# Fitting a minibinder to a HicB family antitoxin

The binder covers a surface of a HicB family antitoxin from Eggerthella that spans several strands, their loops and a neighbouring helix. Tyrosines lie among acidic side chains there, along with a few arginines. The binder, 86 residues long, meets this surface mainly through its third and fourth helices.

Target sequence: MSEAGRSNMLSYRGYSTFVRYDTASGRLYGKLEGVRAYVDYELDDRYGSVEEAFREAVDDYLAYCEDAGIVPEKPYSGKFNVRVTPTLHAAAAAKADREGTTLNNVVKEALAAYV

Starting binder: SARERFEDVVRNSDDDEEMLRAFEALLRELRERHPDISDQTPDYLGYQFEKDLDILKEIQDNPEELAEFKEEIAERFLRLIRRIIQ

In silico complex, binder last:
Amino acid sequence: MSEAGRSNMLSYRGYSTFVRYDTASGRLYGKLEGVRAYVDYELDDRYGSVEEAFREAVDDYLAYCEDAGIVPEKPYSGKFNVRVTPTLHAAAAAKADREGTTLNNVVKEALAAYV
Amino acid sequence: SARERFEDVVRNSDDDEEMLRAFEALLRELRERHPDISDQTPDYLGYQFEKDLDILKEIQDNPEELAEFKEEIAERFLRLIRRIIQ
Repeated sequence: MSEAGRSNMLSYRGYSTFVRYDTASGRLYGKLEGVRAYVDYELDDRYGSVEEAFREAVDDYLAYCEDAGIVPEKPYSGKFNVRVTPTLHAAAAAKADREGTTLNNVVKEALAAYV
Repeated sequence: SARERFEDVVRNSDDDEEMLRAFEALLRELRERHPDISDQTPDYLGYQFEKDLDILKEIQDNPEELAEFKEEIAERFLRLIRRIIQ
């Protein structure tokens, strides 16, 4: 469960966040990842948990978009381009063949193990 | 500074227009010093601040609650600005 191993990561309604700690204020906080607008949250007395604060921030952002007639920005799609050495490319392709899987899956699993 | 003026105006003024002008000056300074920030960030911050002004109007008859919420607004937006520019 590599995703669950990221204890500071939350997801809600297609948005993700990494929970952070602000030593200056002593607060847990974060922002919506993969959107250009800085949509933040922080844990305070309004919420029983930082998860609740995050969900409220997503709901508020989506309400803002609806009120403003704006299409909400999409978070990270999960698609991106990388450039690797030819040697690494060949090794990854050979591993995919041996394991009966795809090059994409080999890269995905390697990233999940490393991050 | 625009940060210091915003803090002072929020804490001490009951004039929505004065508070909005101070907030807009804060956002202008943010854009000038950090031109790589998405234009959607100031627009969303403006939306949030206007909701806060609506709350101030709703609680204006309770001086303790009013003063506490003004302090929360000032501190929260300044923490937010600091985190945006990190």

All structures and outcomes here are computed predictions, untested by experiment. Each step mutates the binder, starting from the running best, and is compared with that design.

## Helices 3 and 4 against the target's tyrosines

Step 1. What follows from mutating glutamine 40 to lysine, aspartate 43 to glutamate, glutamine 48 to glutamate and isoleucine 84 to valine?

Prediction: The variant binds worse. The new Lys40 still rests on target Ala37 but brings positive charge near target Arg36, a possible source of repulsion. Binder Glu43 only grazes the target, Glu48 makes no lasting contact, and Val84 stays on target Tyr38. Binder Tyr47 also loses its hydrogen bond to target Asp67.

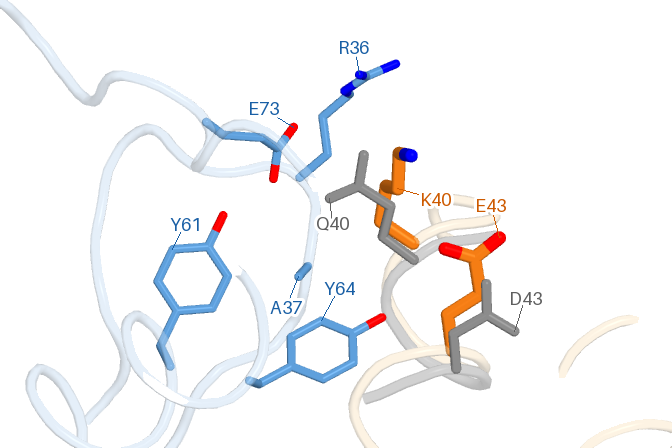
Glutamine 40 to lysine and aspartate 43 to glutamate near target Arg36, Ala37 and Tyr64, with old side chains gray, new ones orange and target residues blue. Throughout, dashed lines are the polar contacts of just the one model drawn; only those that persist from model to model count as bonds in the text.

Step 2. How does the binder fare with glutamine 48 to asparagine and isoleucine 84 to phenylalanine?

Prediction: It binds far worse. Binder position 48 loses only a faint touch on target Asp40, and Phe84 lies against target Tyr38 as isoleucine does. The contacts do not explain so large a drop.

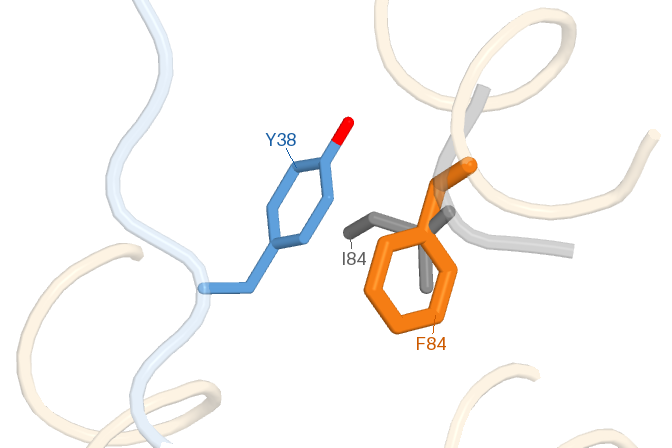
Isoleucine 84 to phenylalanine beside target Tyr38.

Step 3. What happens with arginine 79 to isoleucine, leucine 80 to phenylalanine, arginine 83 to isoleucine and isoleucine 84 to methionine?

Prediction: Binding is much worse, and the model finds no reliable placement. In the running best, binder Arg79 and Arg83 both pair with target Glu42, and Arg83 also with target Asp22. Isoleucines cannot form these salt bridges, though the two mutations facing target Tyr38 may contribute too.

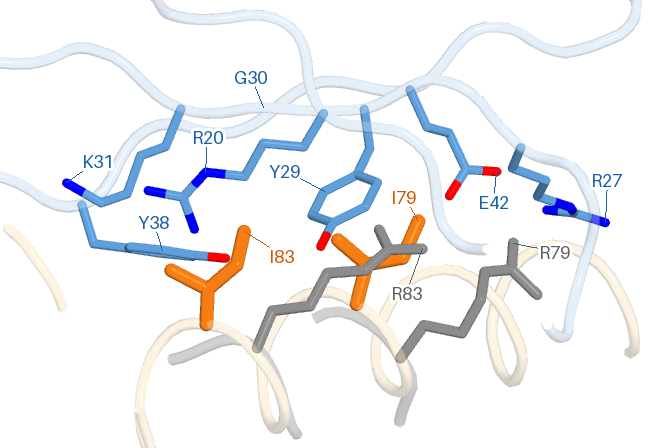
Arginines 79 and 83 to isoleucine near target Arg27, Tyr29 and Glu42.

Step 4. What is the effect of tyrosine 47 to arginine with isoleucine 84 to glutamine?

Prediction: This pair binds far worse. Binder Arg47 keeps contact with target Tyr64 and replaces a hydrogen bond to target Asp67 with a salt bridge, while Gln84 stays against target Tyr38. Both sites may prefer less polar partners, but their effects cannot be separated.

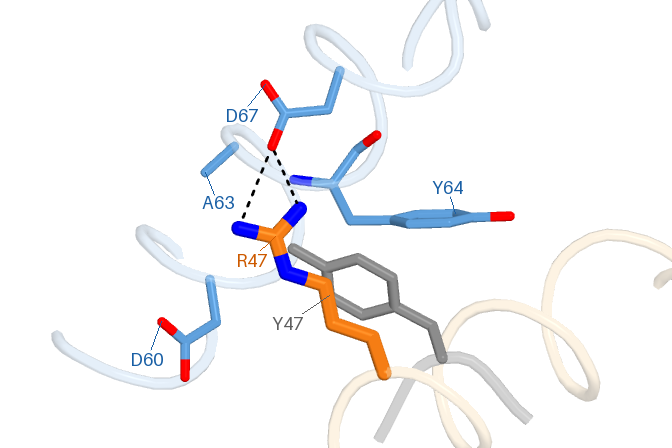
Tyrosine 47 to arginine beside target Ala63, Tyr64 and Asp67.

Step 5. Consider glutamine 40 to glutamate, tyrosine 44 to valine, tyrosine 47 to phenylalanine and glutamate 68 to alanine: what results?

Prediction: The design binds far worse, with its position uncertain. Binder Tyr44 ordinarily lies against target Val39, Tyr61 and Tyr64, and valine may be too short to cover them. Phenylalanine also removes the hydroxyl that bonds to target Asp67, whereas binder Glu68 has no stable contact to lose.

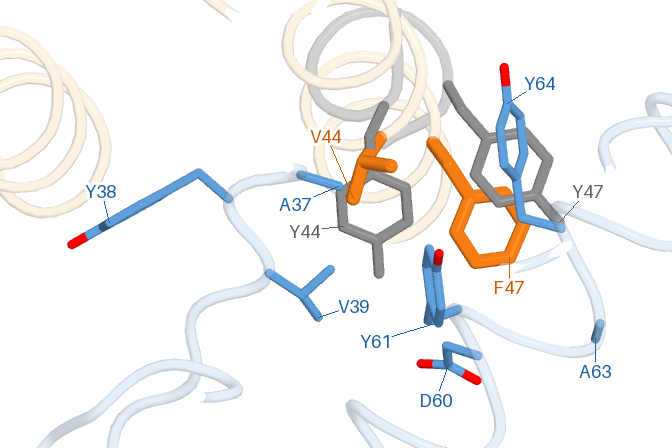
Tyrosine 44 to valine and tyrosine 47 to phenylalanine near target Val39, Tyr61 and Tyr64.

## The charged rim and the patch around target Tyr61

Step 6. What does arginine 76 to serine do alone?

Prediction: It makes binding worse. Binder Arg76 sits near the like-charged target Arg46, but serine leaves no lasting contact, and binder Tyr47 loses its bond to target Asp67. Perhaps the arginine's attraction to this largely acidic surface outweighs the local repulsion.

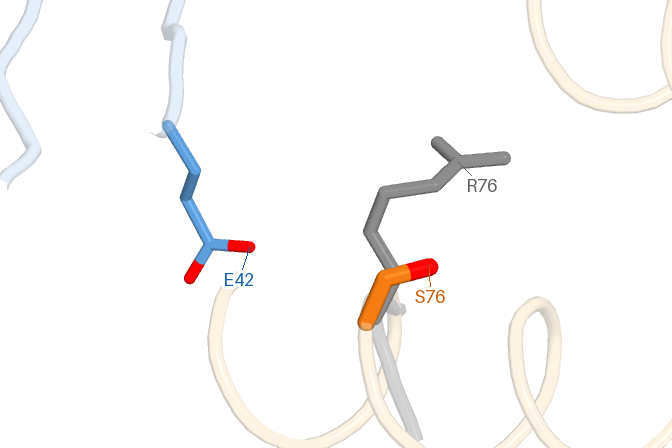
Arginine 76 to serine near target Glu42.

Step 7. How does tyrosine 44 to isoleucine compare?

Prediction: The mutant binds worse. Binder Ile44 touches target Tyr61 and Tyr64 but no longer Val39, suggesting less complete coverage in this design. Binder Asp43 gains a hydrogen bond to target Tyr64 and binder Lys51 a salt bridge to target Glu56, evidently without compensating.

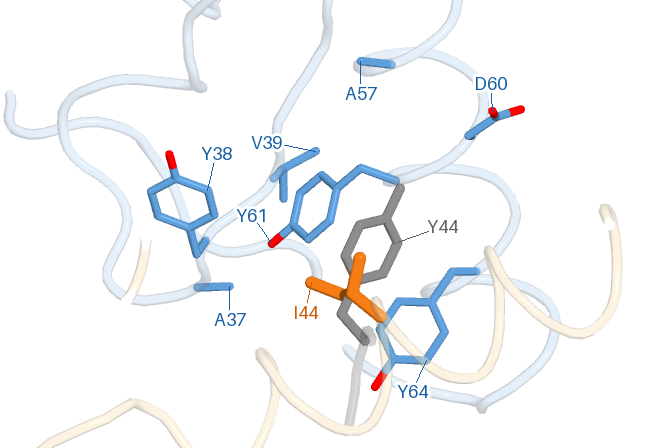
Tyrosine 44 to isoleucine among target Val39, Tyr61 and Tyr64.

Step 8. What comes of lysine 51 to glutamine together with arginine 82 to tyrosine?

Prediction: Far worse binding results, with no dependable docking. Each mutation removes a salt bridge: binder Lys51 to target Asp60, and binder Arg82 to target Asp22. Losing charge pairs at both ends of the interface is a plausible cause.

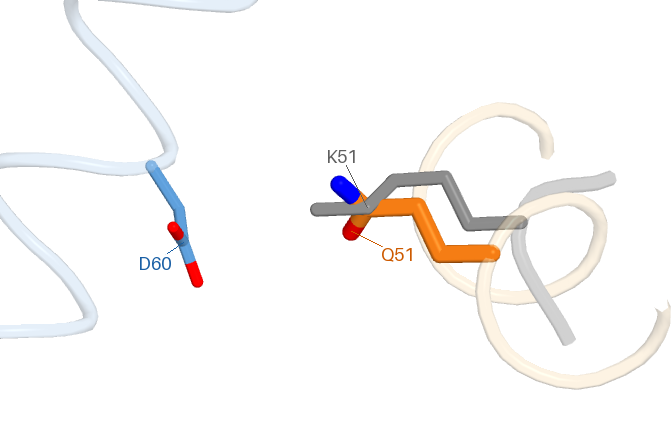
Lysine 51 to glutamine beside target Asp60.

Step 9. What about glutamine 40 to glutamate, threonine 41 to aspartate, tyrosine 44 to valine and tyrosine 47 to phenylalanine?

Prediction: This combination binds much worse and cannot be placed reliably. It shares three mutations with step 5 and also replaces binder Thr41, which rests on target Tyr38 and hydrogen-bonds to its backbone. Valine is again a suspect, though it is never tested alone.

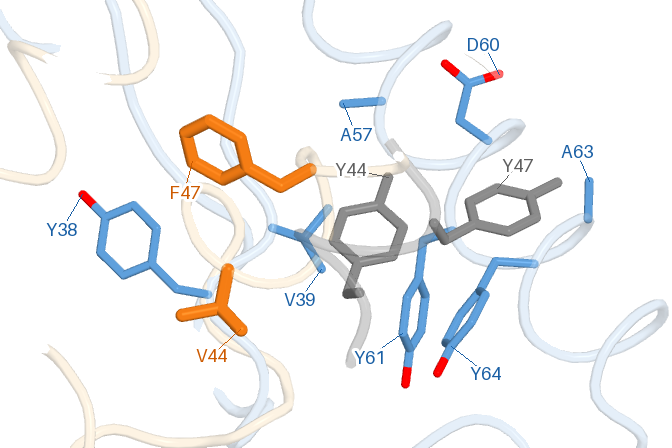
Tyrosine 44 to valine and tyrosine 47 to phenylalanine, overlaid on the earlier design's pose near target Val39, Tyr61 and Tyr64.

## The target's strands and adjoining loops

Step 10. How does the binder respond to arginine 83 to glutamate?

Prediction: It binds far worse and loses any well-defined placement. Binder Arg83 lies on target Tyr29, hydrogen-bonds to Ser25 and bridges Asp22 and Glu42. A negative charge between those two acids probably turns attraction into repulsion.

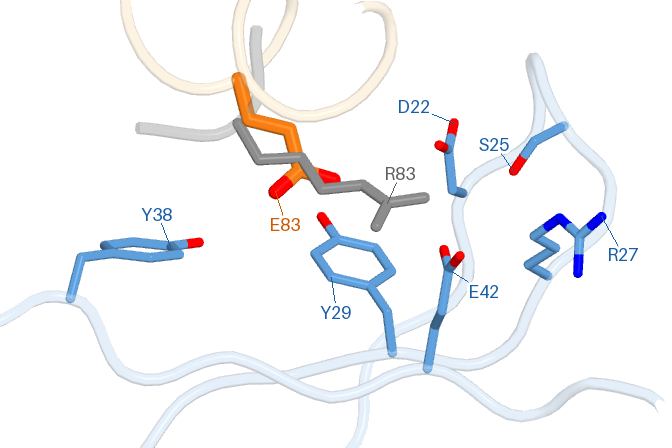
Arginine 83 to glutamate, overlaid on the earlier design's pose near target Asp22, Ser25, Tyr29 and Glu42.

Step 11. What changes with leucine 80 to threonine?

Prediction: Binding is better, and Thr80 is carried forward. Like leucine, it packs against target Tyr38 and Asp40, but it adds a hydrogen bond to that aspartate. With both a methyl and a hydroxyl, threonine seems suited to a spot that is part aromatic and part charged.

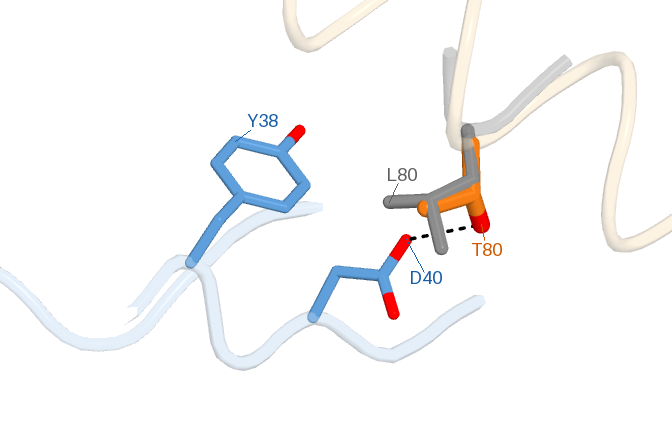
Leucine 80 to threonine beside target Tyr38 and Asp40.

Step 12. Where do glutamine 40 to glutamate and glutamine 48 to arginine lead?

Prediction: The pair binds better, and both join the running best. Binder Glu40 forms a salt bridge with target Arg36, and binder Arg48 forms one with target Asp40, where glutamine has no lasting contact. Binder Ser38 and Thr41 gain hydrogen bonds to the target Arg36 backbone, while Lys51 loses its bridge to target Asp60. Either new charge pair could account for the gain.

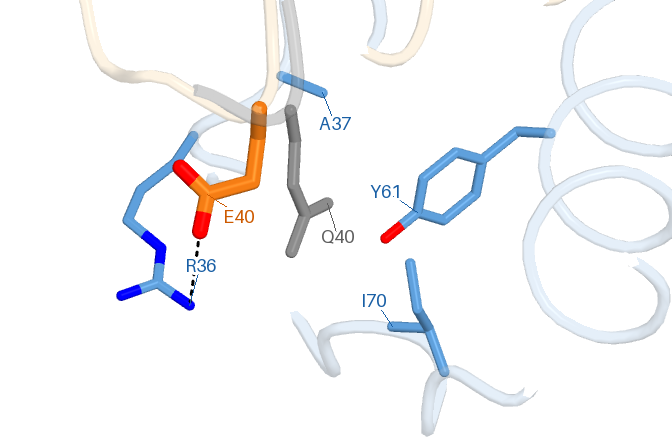
Glutamine 40 to glutamate near target Arg36 and Ala37.

## Along the target's helix

Step 13. What is expected from glutamate 40 to aspartate, tyrosine 44 to arginine, arginine 48 to tryptophan and arginine 79 to lysine?

Prediction: The design binds far worse, with no trustworthy arrangement. Binder position 44 now offers charge to a largely nonpolar patch, and tryptophan cannot keep the salt bridge to target Asp40. The other two mutations preserve charge but shorten reach. Any of these could contribute.

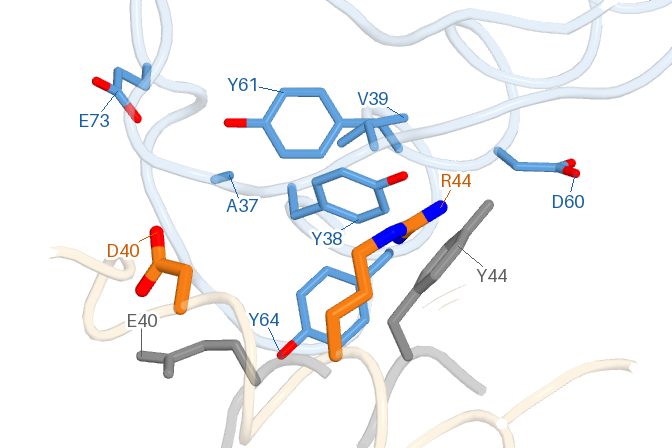
Tyrosine 44 to arginine and glutamate 40 to aspartate near target Ala37, Val39, Tyr61 and Tyr64.

Step 14. How do tyrosine 44 to isoleucine and tyrosine 47 to phenylalanine fare together?

Prediction: They bind worse. Binder Ile44 again misses target Val39, and Phe47 gains packing on target Ala63 but cannot hydrogen-bond to Asp67. Binder Glu40 also loses its salt bridge to target Arg36. These losses appear to outweigh the restored bridge from binder Lys51 to target Asp60.

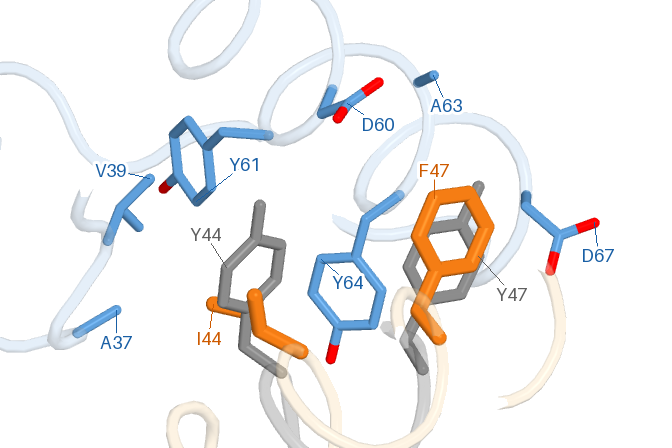
Tyrosine 44 to isoleucine and tyrosine 47 to phenylalanine near target Tyr61, Tyr64 and Asp67.

Step 15. What do threonine 41 to valine and aspartate 43 to methionine produce?

Prediction: Binding is about the same, so the running best stays. Binder Val41 keeps the packing on target Tyr38 but gives up hydrogen bonds to the backbone of target Arg36 and Tyr38. Binder Met43 merely brushes target Tyr64 and Ile70. Those bonds may be dispensable, or the two mutations may offset each other.

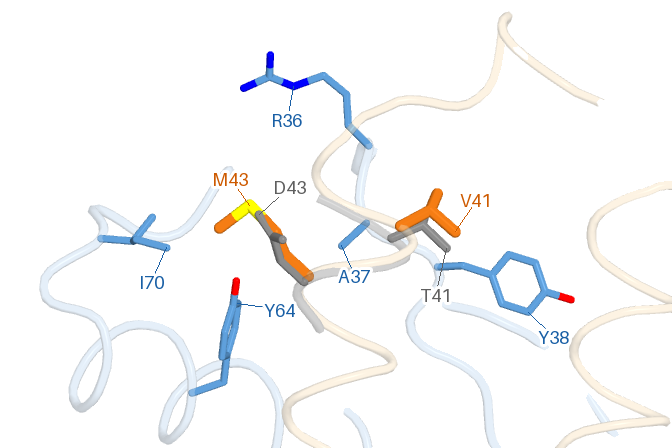
Threonine 41 to valine and aspartate 43 to methionine near target Arg36, Tyr38, Tyr64 and Ile70.

Step 16. What happens with tyrosine 44 to isoleucine, tyrosine 47 to phenylalanine, glutamate 65 to arginine and glutamate 72 to leucine?

Prediction: This design binds better, and all four mutations are kept. Binder Ile44 now reaches target Val39 as well as Tyr61 and Tyr64, and Phe47 lies on target Asp60, Ala63 and Tyr64. Binder Leu72 adds packing against target Asp44 and Arg46, while Arg65 makes no stable contact. Binder Glu40 again loses its bridge.

Only the mutations at 65 and 72 distinguish this design from step 14, so together they account for the turnaround. Leucine's new contacts may help, as may removing two negative charges near an acidic target.

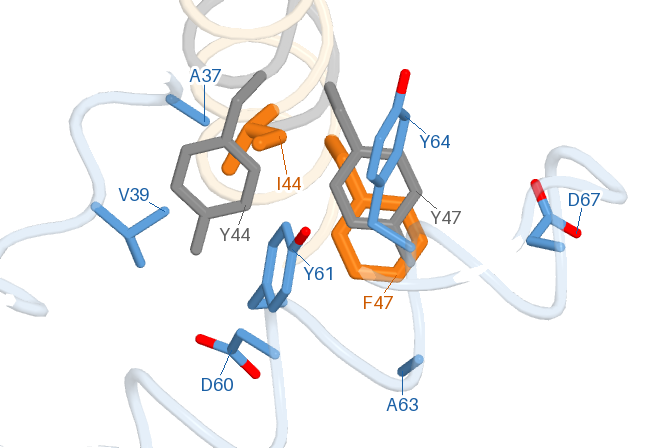
Tyrosine 44 to isoleucine and tyrosine 47 to phenylalanine near target Val39, Ala63 and Tyr64.

## What this target wants from a binder

The best design overall comes from step 16 and is predicted to bind far better than the start, with a confidently modelled interface. It carries Glu40, Ile44, Phe47, Arg48, Arg65, Leu72 and Thr80.

Final binder: SARERFEDVVRNSDDDEEMLRAFEALLRELRERHPDISDETPDILGFRFEKDLDILKEIQDNPERLAEFKELIAERFLRTIRRIIQ

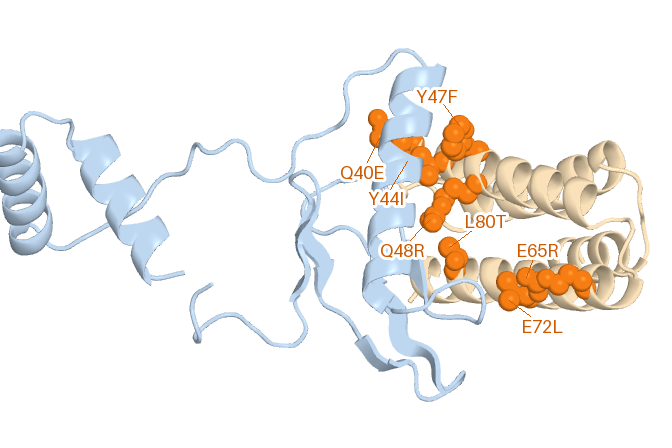
The whole final complex, with the target pale blue, the binder pale orange and side chains that differ from the start as orange spheres.

The predictions favor positive binder side chains facing the target's acids. The clearest case is Arg83, between target Asp22 and Glu42. Binder Arg76 is also worth keeping, and Arg48, Lys51, Arg79 and Arg82 supply further salt bridges, although none of these four is tested alone. At binder position 80, threonine is favored over leucine, apparently because it packs on target Tyr38 while bonding to Asp40.

Binder positions 44 and 47 suit hydrophobic or aromatic side chains covering the patch around target Tyr64. Isoleucine and phenylalanine come out ahead of the tyrosines only alongside Arg65 and Leu72. Isoleucine remains the safest choice at 84. Binder positions 41 and 43 look more tolerant, and the value of Glu40 is uncertain, since it ends up near the like-charged target Glu73.

The predictions argue against an acid at binder position 83 and against stripping positive charges from the interface. More tentatively, since these appear only in combinations, they disfavor lysine at 40, valine at 44, and arginine at 44 or 47.